The target was 30S ribosomal protein S3ae, a component of the small ribosomal subunit in archaea. The sequence used, which may cover only part of the protein, was: MAKIAIKSKVKKVKRKFPVEIVAPEFLNSKKIGSSMVTDLNKLVGKTTKLSMMYITGSVKNQNVRLTFKITEVASGLAKTQLSNYQQIPYYLGRHIKTTTNLVEDSFVVTSKDGLNVRIKPFIVTKQAASGLVKSVIRNQTKKIIAEELANKTYDQFMNEVIGGKIQVGFRNTLKAILPLKAFEFKKITLE

The binding site lay along a target helix carrying L132, V133, S135, V136, N139, Q140, K143 and E147. It extended to the preceding loop, at Q127, A128 and S130, and to the neighbouring A176, I177 and L178. It thus offered a hydrophobic patch bordered by polar and charged groups.

The binder was a 65-residue helical minibinder with the starting sequence: SDAEIADKIAQLRLIVSYVKMGRRKWEASGGDKRDRREFEQLMQIAKNFGIANLGSLDMFDKLDQ

Structure prediction before any mutation:
């Protein structure tokens, strides 16, 4: 029969600190989450995802997901930067019956404050668009977005995207090429 | 303003380049109906931006040199 020796050790638990995660200042530093951590510096680079509806309070925004990346932690607060804006694919698909009316693109533009932003527009025309006409729409869309970001900080641009006014303005600008049923951003990613 | 004029010229240059591509594509196809419709749509876009016809398009090309 084996002899059993019981040793009990009191193990010290590392202290965890509460940290409030807040949206950027342009979104009024709204609380978007909390975390309990032992090392505050390990939070930097981590992300929090939530529906845009929780930021704006509007049910119209439930089909957009925002991603916030923690950039710094100080005084019990984790400050973030909006790193991703993405529409739910099912919601975007409601605008189209065929791909002949769909214009999509993916390109990188630089903001006034030097940030590189990948933009994925999702454009639905009222009438079928041929390949070269779609190319006109793509090139003009890239041009007007590049101009907007050249004159605005990333946060200013994203505030206007979240407010929806940029999409309306671009739809009006692009109707000179072909009338649009919708102008949306499928995805906007800070790179 | 000079910035507004430069912006409009850049727009016209882009549109003119696509009208020319559409014309060449239609000509190369031997008159295909879909290529004709594409070219006519591109010409209508050019009209919306101030290029009324092929003669005006050719004149813009010469002046853009």
């Amino acid at each position: 029969m084996a002899k059993i020796a019981i040793k009990s050790k009191v193990k010290k638990v590392k202290r965890k600190f509460p940290v409030e995660i807040v949206a950027p200042e342009f979104l009024n530093s709204k609380k978007i989450g909390s975390s309990m951590v032992t090392d505050l510096n390990k939070l930097v680079g981590k992300t929090t995802k939530l529906s845009m509806m929780y930021i704006t309070g509007s049910v119209k925004n439930q089909n957009v997901r925002l991603t916030f990346k923690i950039t710094e932690v100080a005084s019990g607060l984790a400050k973030t930067q909006l790193s991703n804006y993405q529409q739910i694919p099912y919601y975007l698909g409601r605008h189209i019956k065929t791909t002949t009316n769909l214009v999509e693109d993916s390109f990188v533009v630089t903001s006034k404050d030097g940030l590189n932003v990948r933009i994925k527009p999702f454009i639905v025309t009222k009438q079928a668009a041929s390949g070269l006409v779609k190319s006109v729409i793509r090139n003009q869309t890239k041009k007007i977005i590049a101009e907007e970001l050249a004159n605005k900080t990333y946060d200013q641009f994203m505030n206007e995207v979240i407010g929806g006014k940029i999409q309306v303005g671009f739809r009006n600008t692009l109707k000179a090429i072909l009338p649009l049923k919708a102008f949306e951003f499928k995805k906007i990613t800070l790179e | 303003s000079d910035a507004e004029i430069a912006d409009k010229i850049a727009q016209l240059r882009l549109i003119v380049s696509y009208v020319k591509m559409g014309r060449r594509k239609w000509e190369a196809s031997g008159g295909d109906k879909r290529d004709r419709r594409e070219f006519e749509q591109l010409m209508q876009i050019a009209k919306n931006f101030g290029i009324a016809n092929l003669g005006s398009l050719d004149m813009f090309d010469k002046l853009d040199q």

Its first helix followed the target helix, from a salt bridge between binder D7 and target K143 to the contact of binder M21 with target L132. Its second helix ran across target S130, L132, V133, A176 and I177. All structures and binding outcomes described here were predicted by computer, and none was measured.

## Variant 1: K62→I

The mutation K62→I raised predicted affinity above that of the starting design. Position 62 lay in the binder's third helix, where neither lysine nor isoleucine made lasting contact with the target. Elsewhere, binder Q11 went from resting against target Q140 to hydrogen bonding with it, while binder N48 lost its hydrogen bond to the backbone of target A176 and binder F49 drew away from the same residue.

These shifts did not clearly explain the gain. A hydrophobic side chain may have altered how the binder's own helices settled together. The mutation was carried forward.

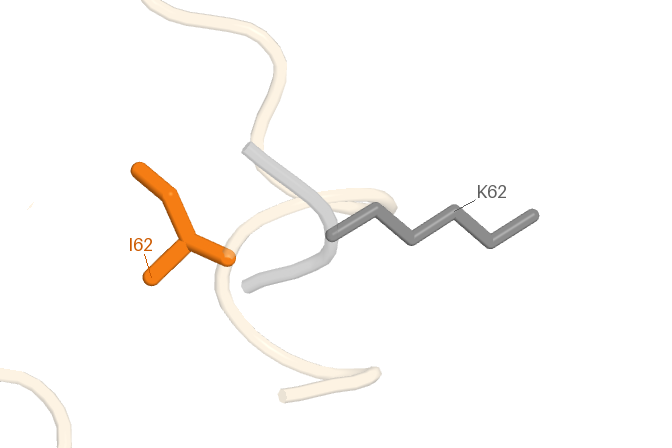
The K62→I site, with the old side chain in gray laid onto the new pose and the new one in orange; target residues, blue in the close-ups, are too distant to appear here. In every panel, a dashed line is a polar contact in that particular model; a bond that most other predictions lack is treated as absent in the text.

## Variant 2: L42→A + I45→M

With L42→A + I45→M, the binder scored far below the best design so far. Both positions were in its second helix, where L42 had lain against target L132 and V133, and I45 against target V133 and I177. The variant could not be placed on the target with confidence, so its new contacts were unknown.

Alanine removes most of leucine's bulk, and methionine replaces a compact, branched side chain with a flexible one. Either could have loosened the fit against the hydrophobic patch. Both mutations were discarded.

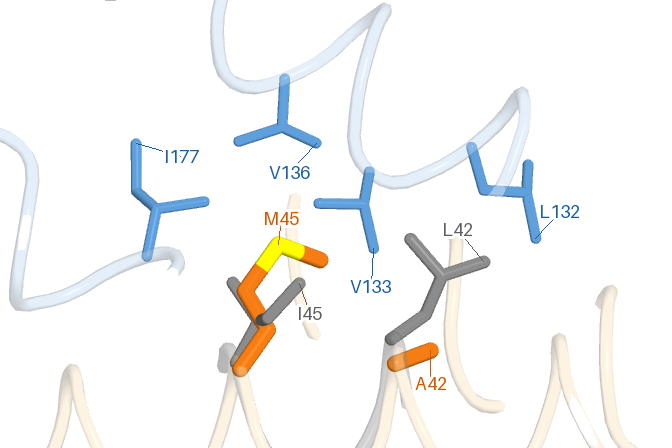
L42→A + I45→M, shown with target L132, V133, V136 and I177.

## Variant 3: I15→M + Y18→S

Predicted affinity was essentially unchanged by I15→M + Y18→S, both in the binder's first helix. Y18 had covered target L132, S135 and V136 and formed a hydrogen bond to N139, whereas the small serine only grazed L132 and V136. Position 15 changed in the opposite direction: isoleucine had scarcely reached target V136, but methionine packed against both V136 and Q140.

Binder M21 and F49 also gained contact with target L132 and Q140, respectively, while binder I45 left target V133. The new packing may have offset the loss of the ring, or the tyrosine may have contributed less than its contacts suggested. Neither mutation was kept.

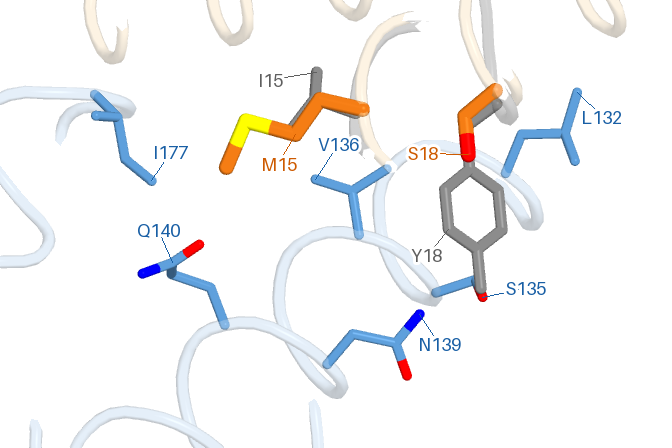
I15→M + Y18→S beside target L132, S135, V136, N139 and Q140.

## Variant 4: N48→D

N48→D produced a poorer predicted binder than the best design so far. At this position in the binder's second helix, both asparagine and aspartate only brushed target A176, so the contacts did not account for the decline.

The two side chains are similar in shape, but aspartate is negatively charged and lacks the amide that donates hydrogen bonds. It may therefore have been a worse neighbour for the nonpolar groups and backbone carbonyls in this part of the target. Asparagine was retained.

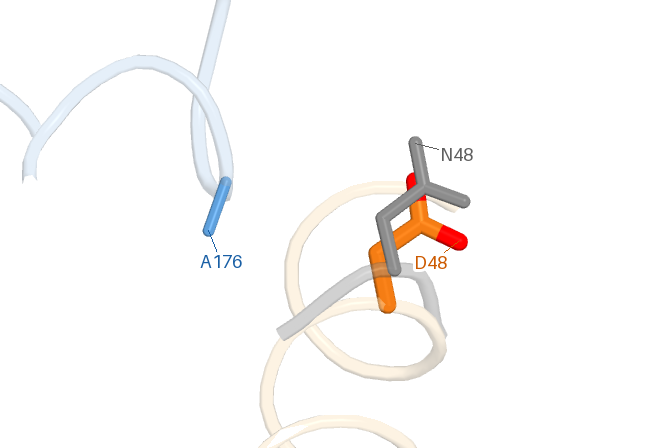
N48→D next to target A176.

## Variant 5: R34→H + Q41→M

The pair R34→H + Q41→M, in the binder's second helix, brought a large rise in predicted affinity. Position 34 had no persistent contact with the target before or after. At position 41, methionine lay against target V133 as glutamine had, but offered the valine a nonpolar surface in place of an amide.

Around these sites, binder R37 gained a hydrogen bond to the backbone of target A128, binder I15 settled against target V136, and binder F49 met target Q140. Binder I45 lost its contact with target V133. A better hydrophobic match at position 41 was a plausible cause, although the two mutations were not tested separately. Both were carried forward.

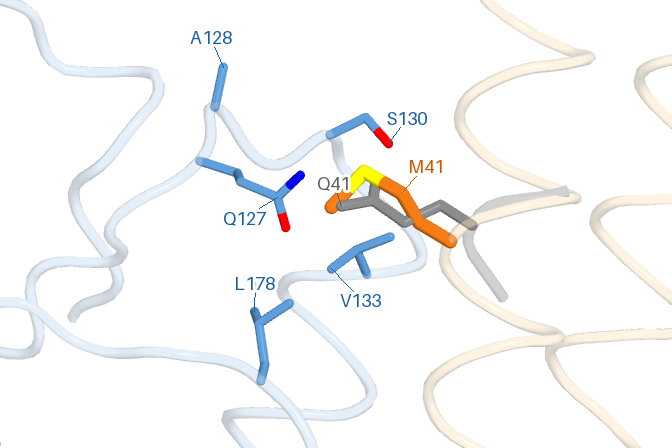
Q41→M among target Q127, A128, S130, V133 and L178.

## Variant 6: E38→I + M41→Q

E38→I + M41→Q was far inferior, by the score, to the best design so far. Binder E38 had packed against target S130 and L132, forming hydrogen bonds to S130 and to the backbone of L132. Binder M41 had covered target V133. No reliable binding mode emerged for the variant.

Glutamate is well suited to accepting hydrogen bonds from the exposed backbone near the start of a helix, which isoleucine's side chain cannot do. Since glutamine at position 41 had allowed a defined interface earlier, the loss of E38 was a likely contributor, though the reversion may have added to the damage. The pair was rejected.

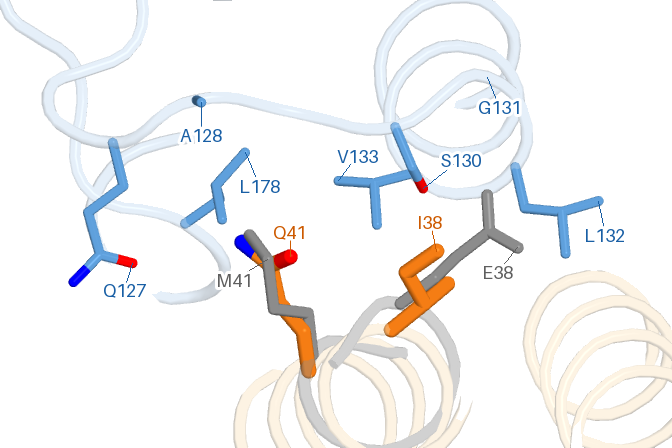
E38→I + M41→Q near target S130, G131, L132 and V133.

## Variant 7: A6→L + M21→R

The mutations A6→L + M21→R, in the binder's first helix, were predicted to be harmless but brought no benefit. Position 6 stayed clear of the target with either side chain. M21 had by now only a glancing contact with target L132, and arginine packed against that leucine more fully.

Arginine can lay its hydrocarbon stem on a nonpolar surface while keeping its charge in water, which may explain why it was tolerated at this edge. The best design so far was left unchanged.

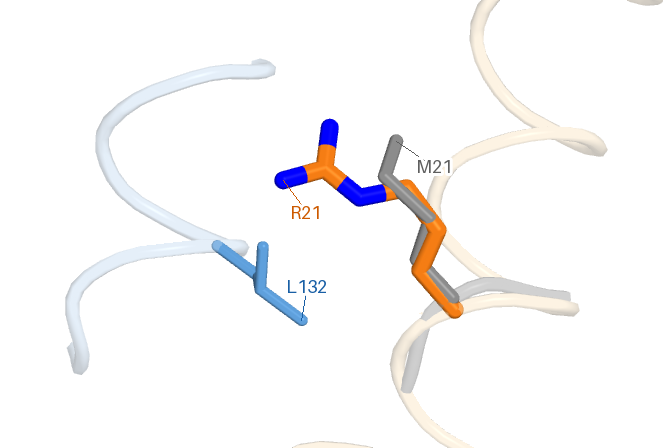
M21→R alongside target L132.

## Variant 8: L14→N

L14→N scored about level with the best design so far. Leucine, in the binder's first helix, had rested against target N139, and asparagine made only faint contact with it. A leucine lying on a polar amide probably gained little from burial, so little was lost by its replacement. The mutation was not adopted.

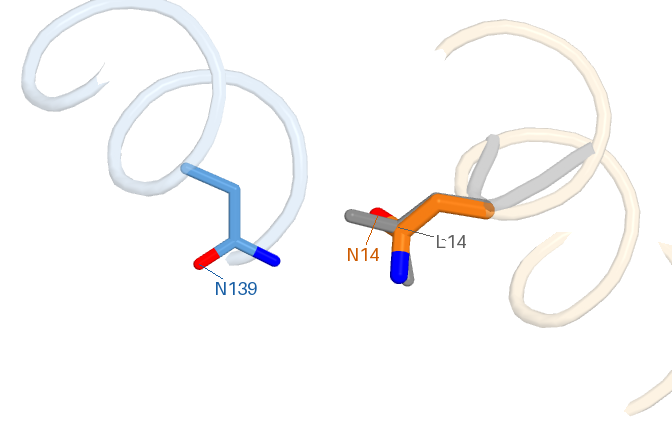
L14→N opposite target N139.

## Variant 9: Y18→W + R37→K

Predicted affinity fell sharply with Y18→W + R37→K. Binder Y18 had spanned target L132, S135 and V136 with a hydrogen bond to N139, and binder R37 had bonded to the backbone of target A128. The variant's position on the target was too uncertain for new contacts to be assigned.

Serine had been tolerated at position 18 alongside I15→M, so any harm from tryptophan more likely came from its bulk than from the absence of tyrosine. Lysine, for its part, keeps arginine's charge but has less reach and fewer hydrogen-bond donors. Either could have been responsible, and neither was kept.

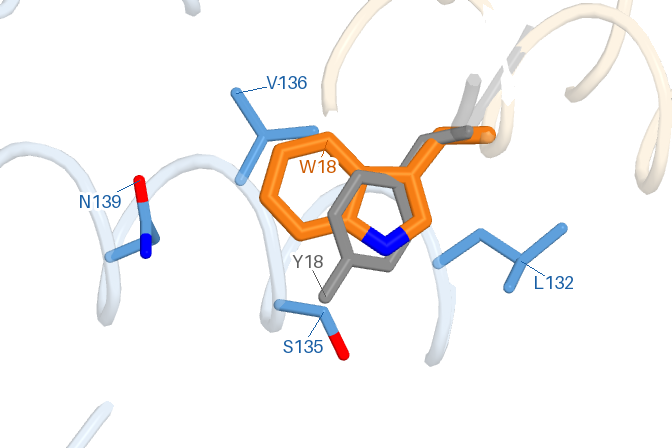
Y18→W with target L132, S135, V136 and N139.

## Variant 10: Q11→N + N48→W

Q11→N + N48→W made a much poorer predicted binder. Binder Q11 had formed a hydrogen bond to target Q140 and lain against K143, while binder N48 had come to rest on target I177. The prediction gave no dependable arrangement for the new complex.

Asparagine is one methylene shorter than glutamine and may have fallen short of target Q140. Tryptophan may have been too large for the space beside target I177. The two effects could not be separated, and both mutations were dropped.

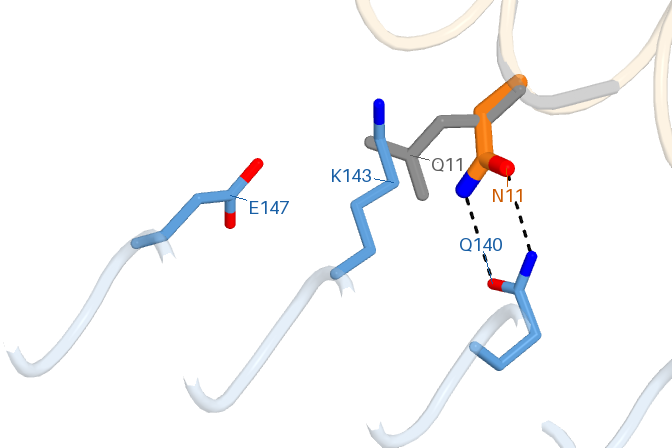
Q11→N near target Q140, K143 and E147.

## Variant 11: I45→F

The single mutation I45→F was predicted to be very harmful. Binder I45 had fitted against target I177 and L178. Phenylalanine kept I177 but left L178, spreading instead over target V136, Q140 and A176.

The rest of the interface rearranged. Binder Q11 switched its hydrogen bond from target Q140 to E147, binder K8 formed a salt bridge with E147, and binder E38 gained contact with target V133. Meanwhile binder I15 lost target V136, and binder R37 lost its bond to target A128. The ring apparently pushed the binder out of register, showing that broader contact need not mean a better fit. Isoleucine was retained.

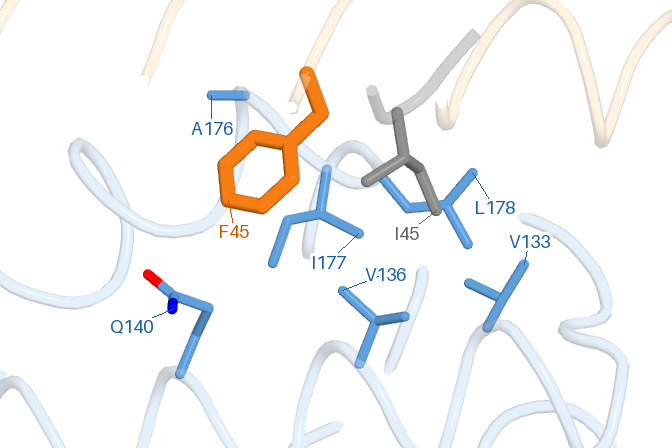
I45→F surrounded by target V133, V136, Q140, A176, I177 and L178.

## Variant 12: F49→W

F49→W scored far below the best design so far. Binder F49 had packed against target Q140 and I177. Tryptophan remained on I177 and replaced the packing on Q140 with a hydrogen bond.

Further away, binder Y18 lost its hydrogen bond to target N139, binder Q11 formed one to that residue, and binder M41 gained contact with target Q127. The larger ring seemed to have shifted the binder at a cost that the new bonds did not repay. Phenylalanine stayed.

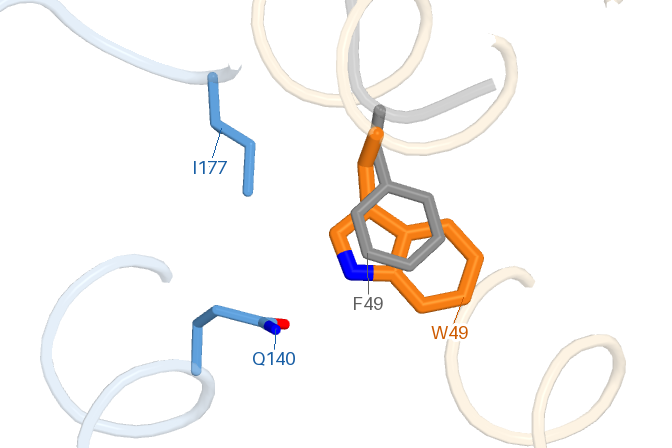
F49→W against target Q140 and I177.

## Variant 13: G50→S + D64→N

With G50→S + D64→N, predicted affinity rose above that of the best design so far. Position 50 lay in the binder's second helix and position 64 in its third, and neither engaged the target before or after. The one contact gained was between binder I15 and target Q140.

The contacts offered little explanation. Serine restricts the backbone more than glycine does, and asparagine removes a negative charge, so either might have acted indirectly. Both mutations were carried forward.

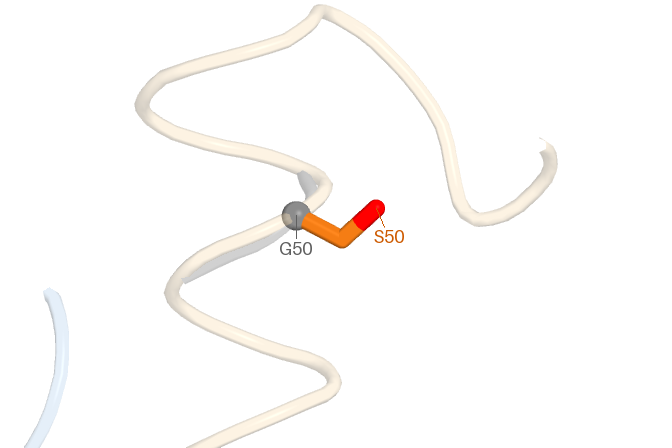
The G50→S site, with no target residue near enough to be drawn.

## Variant 14: R37→K + M41→E

R37→K + M41→E lowered predicted affinity greatly. Binder R37 had donated a hydrogen bond to the backbone of target A128, but lysine made no lasting contact. Binder M41 had packed on target V133, whereas glutamate merely skimmed S130 and V133. Binder I45 regained target V133, and binder F49 lost target Q140.

The variant thus gave up a polar anchor and placed a charge beside a hydrophobic residue. Both variants containing K37 had fared badly, but each carried a second mutation, so lysine's share remained uncertain. The pair was discarded.

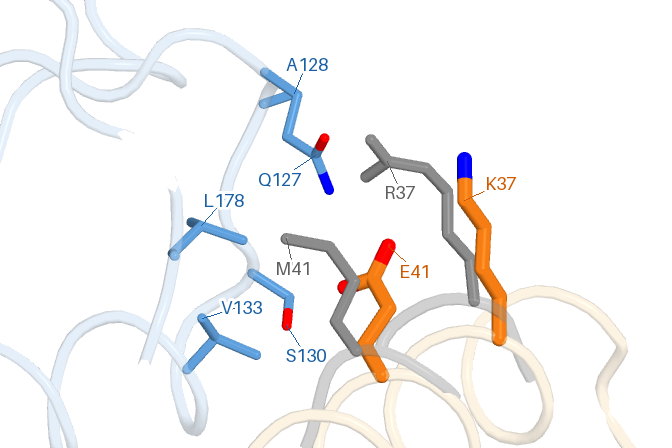
R37→K + M41→E beside target Q127, A128, S130, V133 and L178.

## Variant 15: N48→F + F49→H

By the score, N48→F + F49→H was much inferior to the best design so far. Binder N48 had lain against target I177 and formed a hydrogen bond to its backbone, while binder F49 had covered target Q140 and I177. The variant found no well-defined placement.

Phenylalanine at position 48 added bulk and could not supply the side-chain hydrogen bond, and histidine at position 49 offered a smaller, more polar ring to the target's isoleucine. Either may have disrupted this end of the interface. Neither was kept.

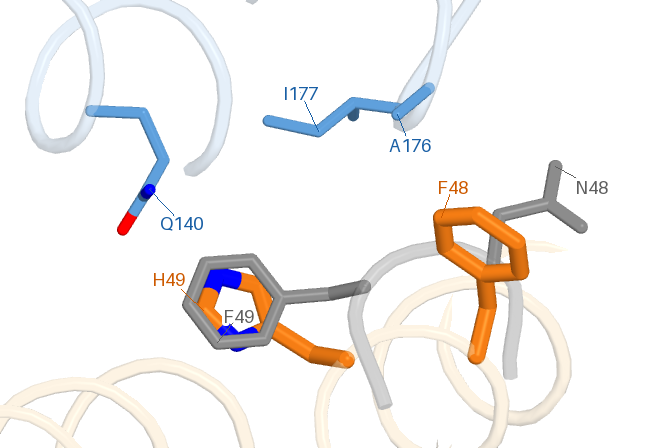
N48→F + F49→H near target Q140, A176 and I177.

## The final design

Variant 13 was the best design overall. It carried R34→H + Q41→M + G50→S + K62→I + D64→N, had a confidently predicted interface, and scored far above the starting design. Of its mutated residues, only M41 lay directly against the target.

Its sequence was: SDAEIADKIAQLRLIVSYVKMGRRKWEASGGDKHDRREFEMLMQIAKNFSIANLGSLDMFDILNQ

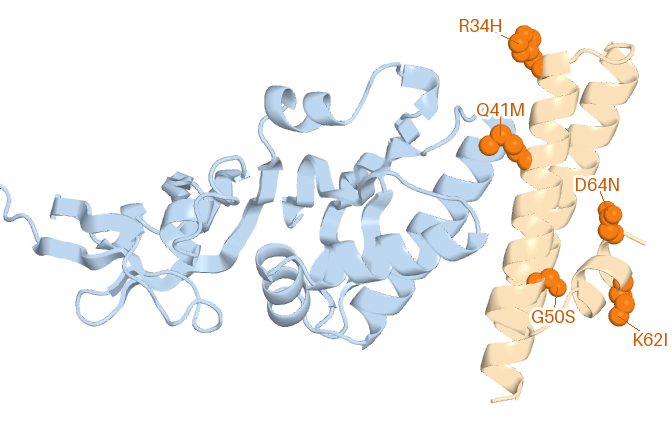
The final complex, with the target in pale blue, the binder in pale orange and the side chains that differ from the starting design as orange spheres.

## What the target wants from a binder

The predictions favored closely fitted nonpolar side chains on the binder's second helix: methionine at 41 on target V133, leucine at 42 on L132 and V133, isoleucine at 45 on I177 and L178, and phenylalanine at 49 on Q140 and I177. Around this core they favored hydrogen bonds from binder R37 to the backbone of target A128, from binder E38 to target S130 and the backbone of L132, and from a neutral amide at binder position 48 to the backbone of target I177.

On the binder's first helix, the best design kept Q11 bonded to target Q140, I15 against target V136 and Q140, and Y18 across target L132, S135 and V136. Binder positions 6, 14 and 21 appeared permissive, and Y18 could be reduced to serine when I15 became methionine. The salt bridge from binder D7 to target K143 was present in the final design but was never tested by mutation.

The clearest things to avoid, each shown by a single mutation, were an aromatic ring at binder position 45, a larger ring at 49 and a negative charge at 48. Paired mutations also cautioned against shortening Q11 or L42, replacing R37 or E38, putting an acid at 41, and adding large rings at 18 or 48. Overall, the predictions favored a snug hydrophobic fit with its polar anchors intact over extra bulk at the interface.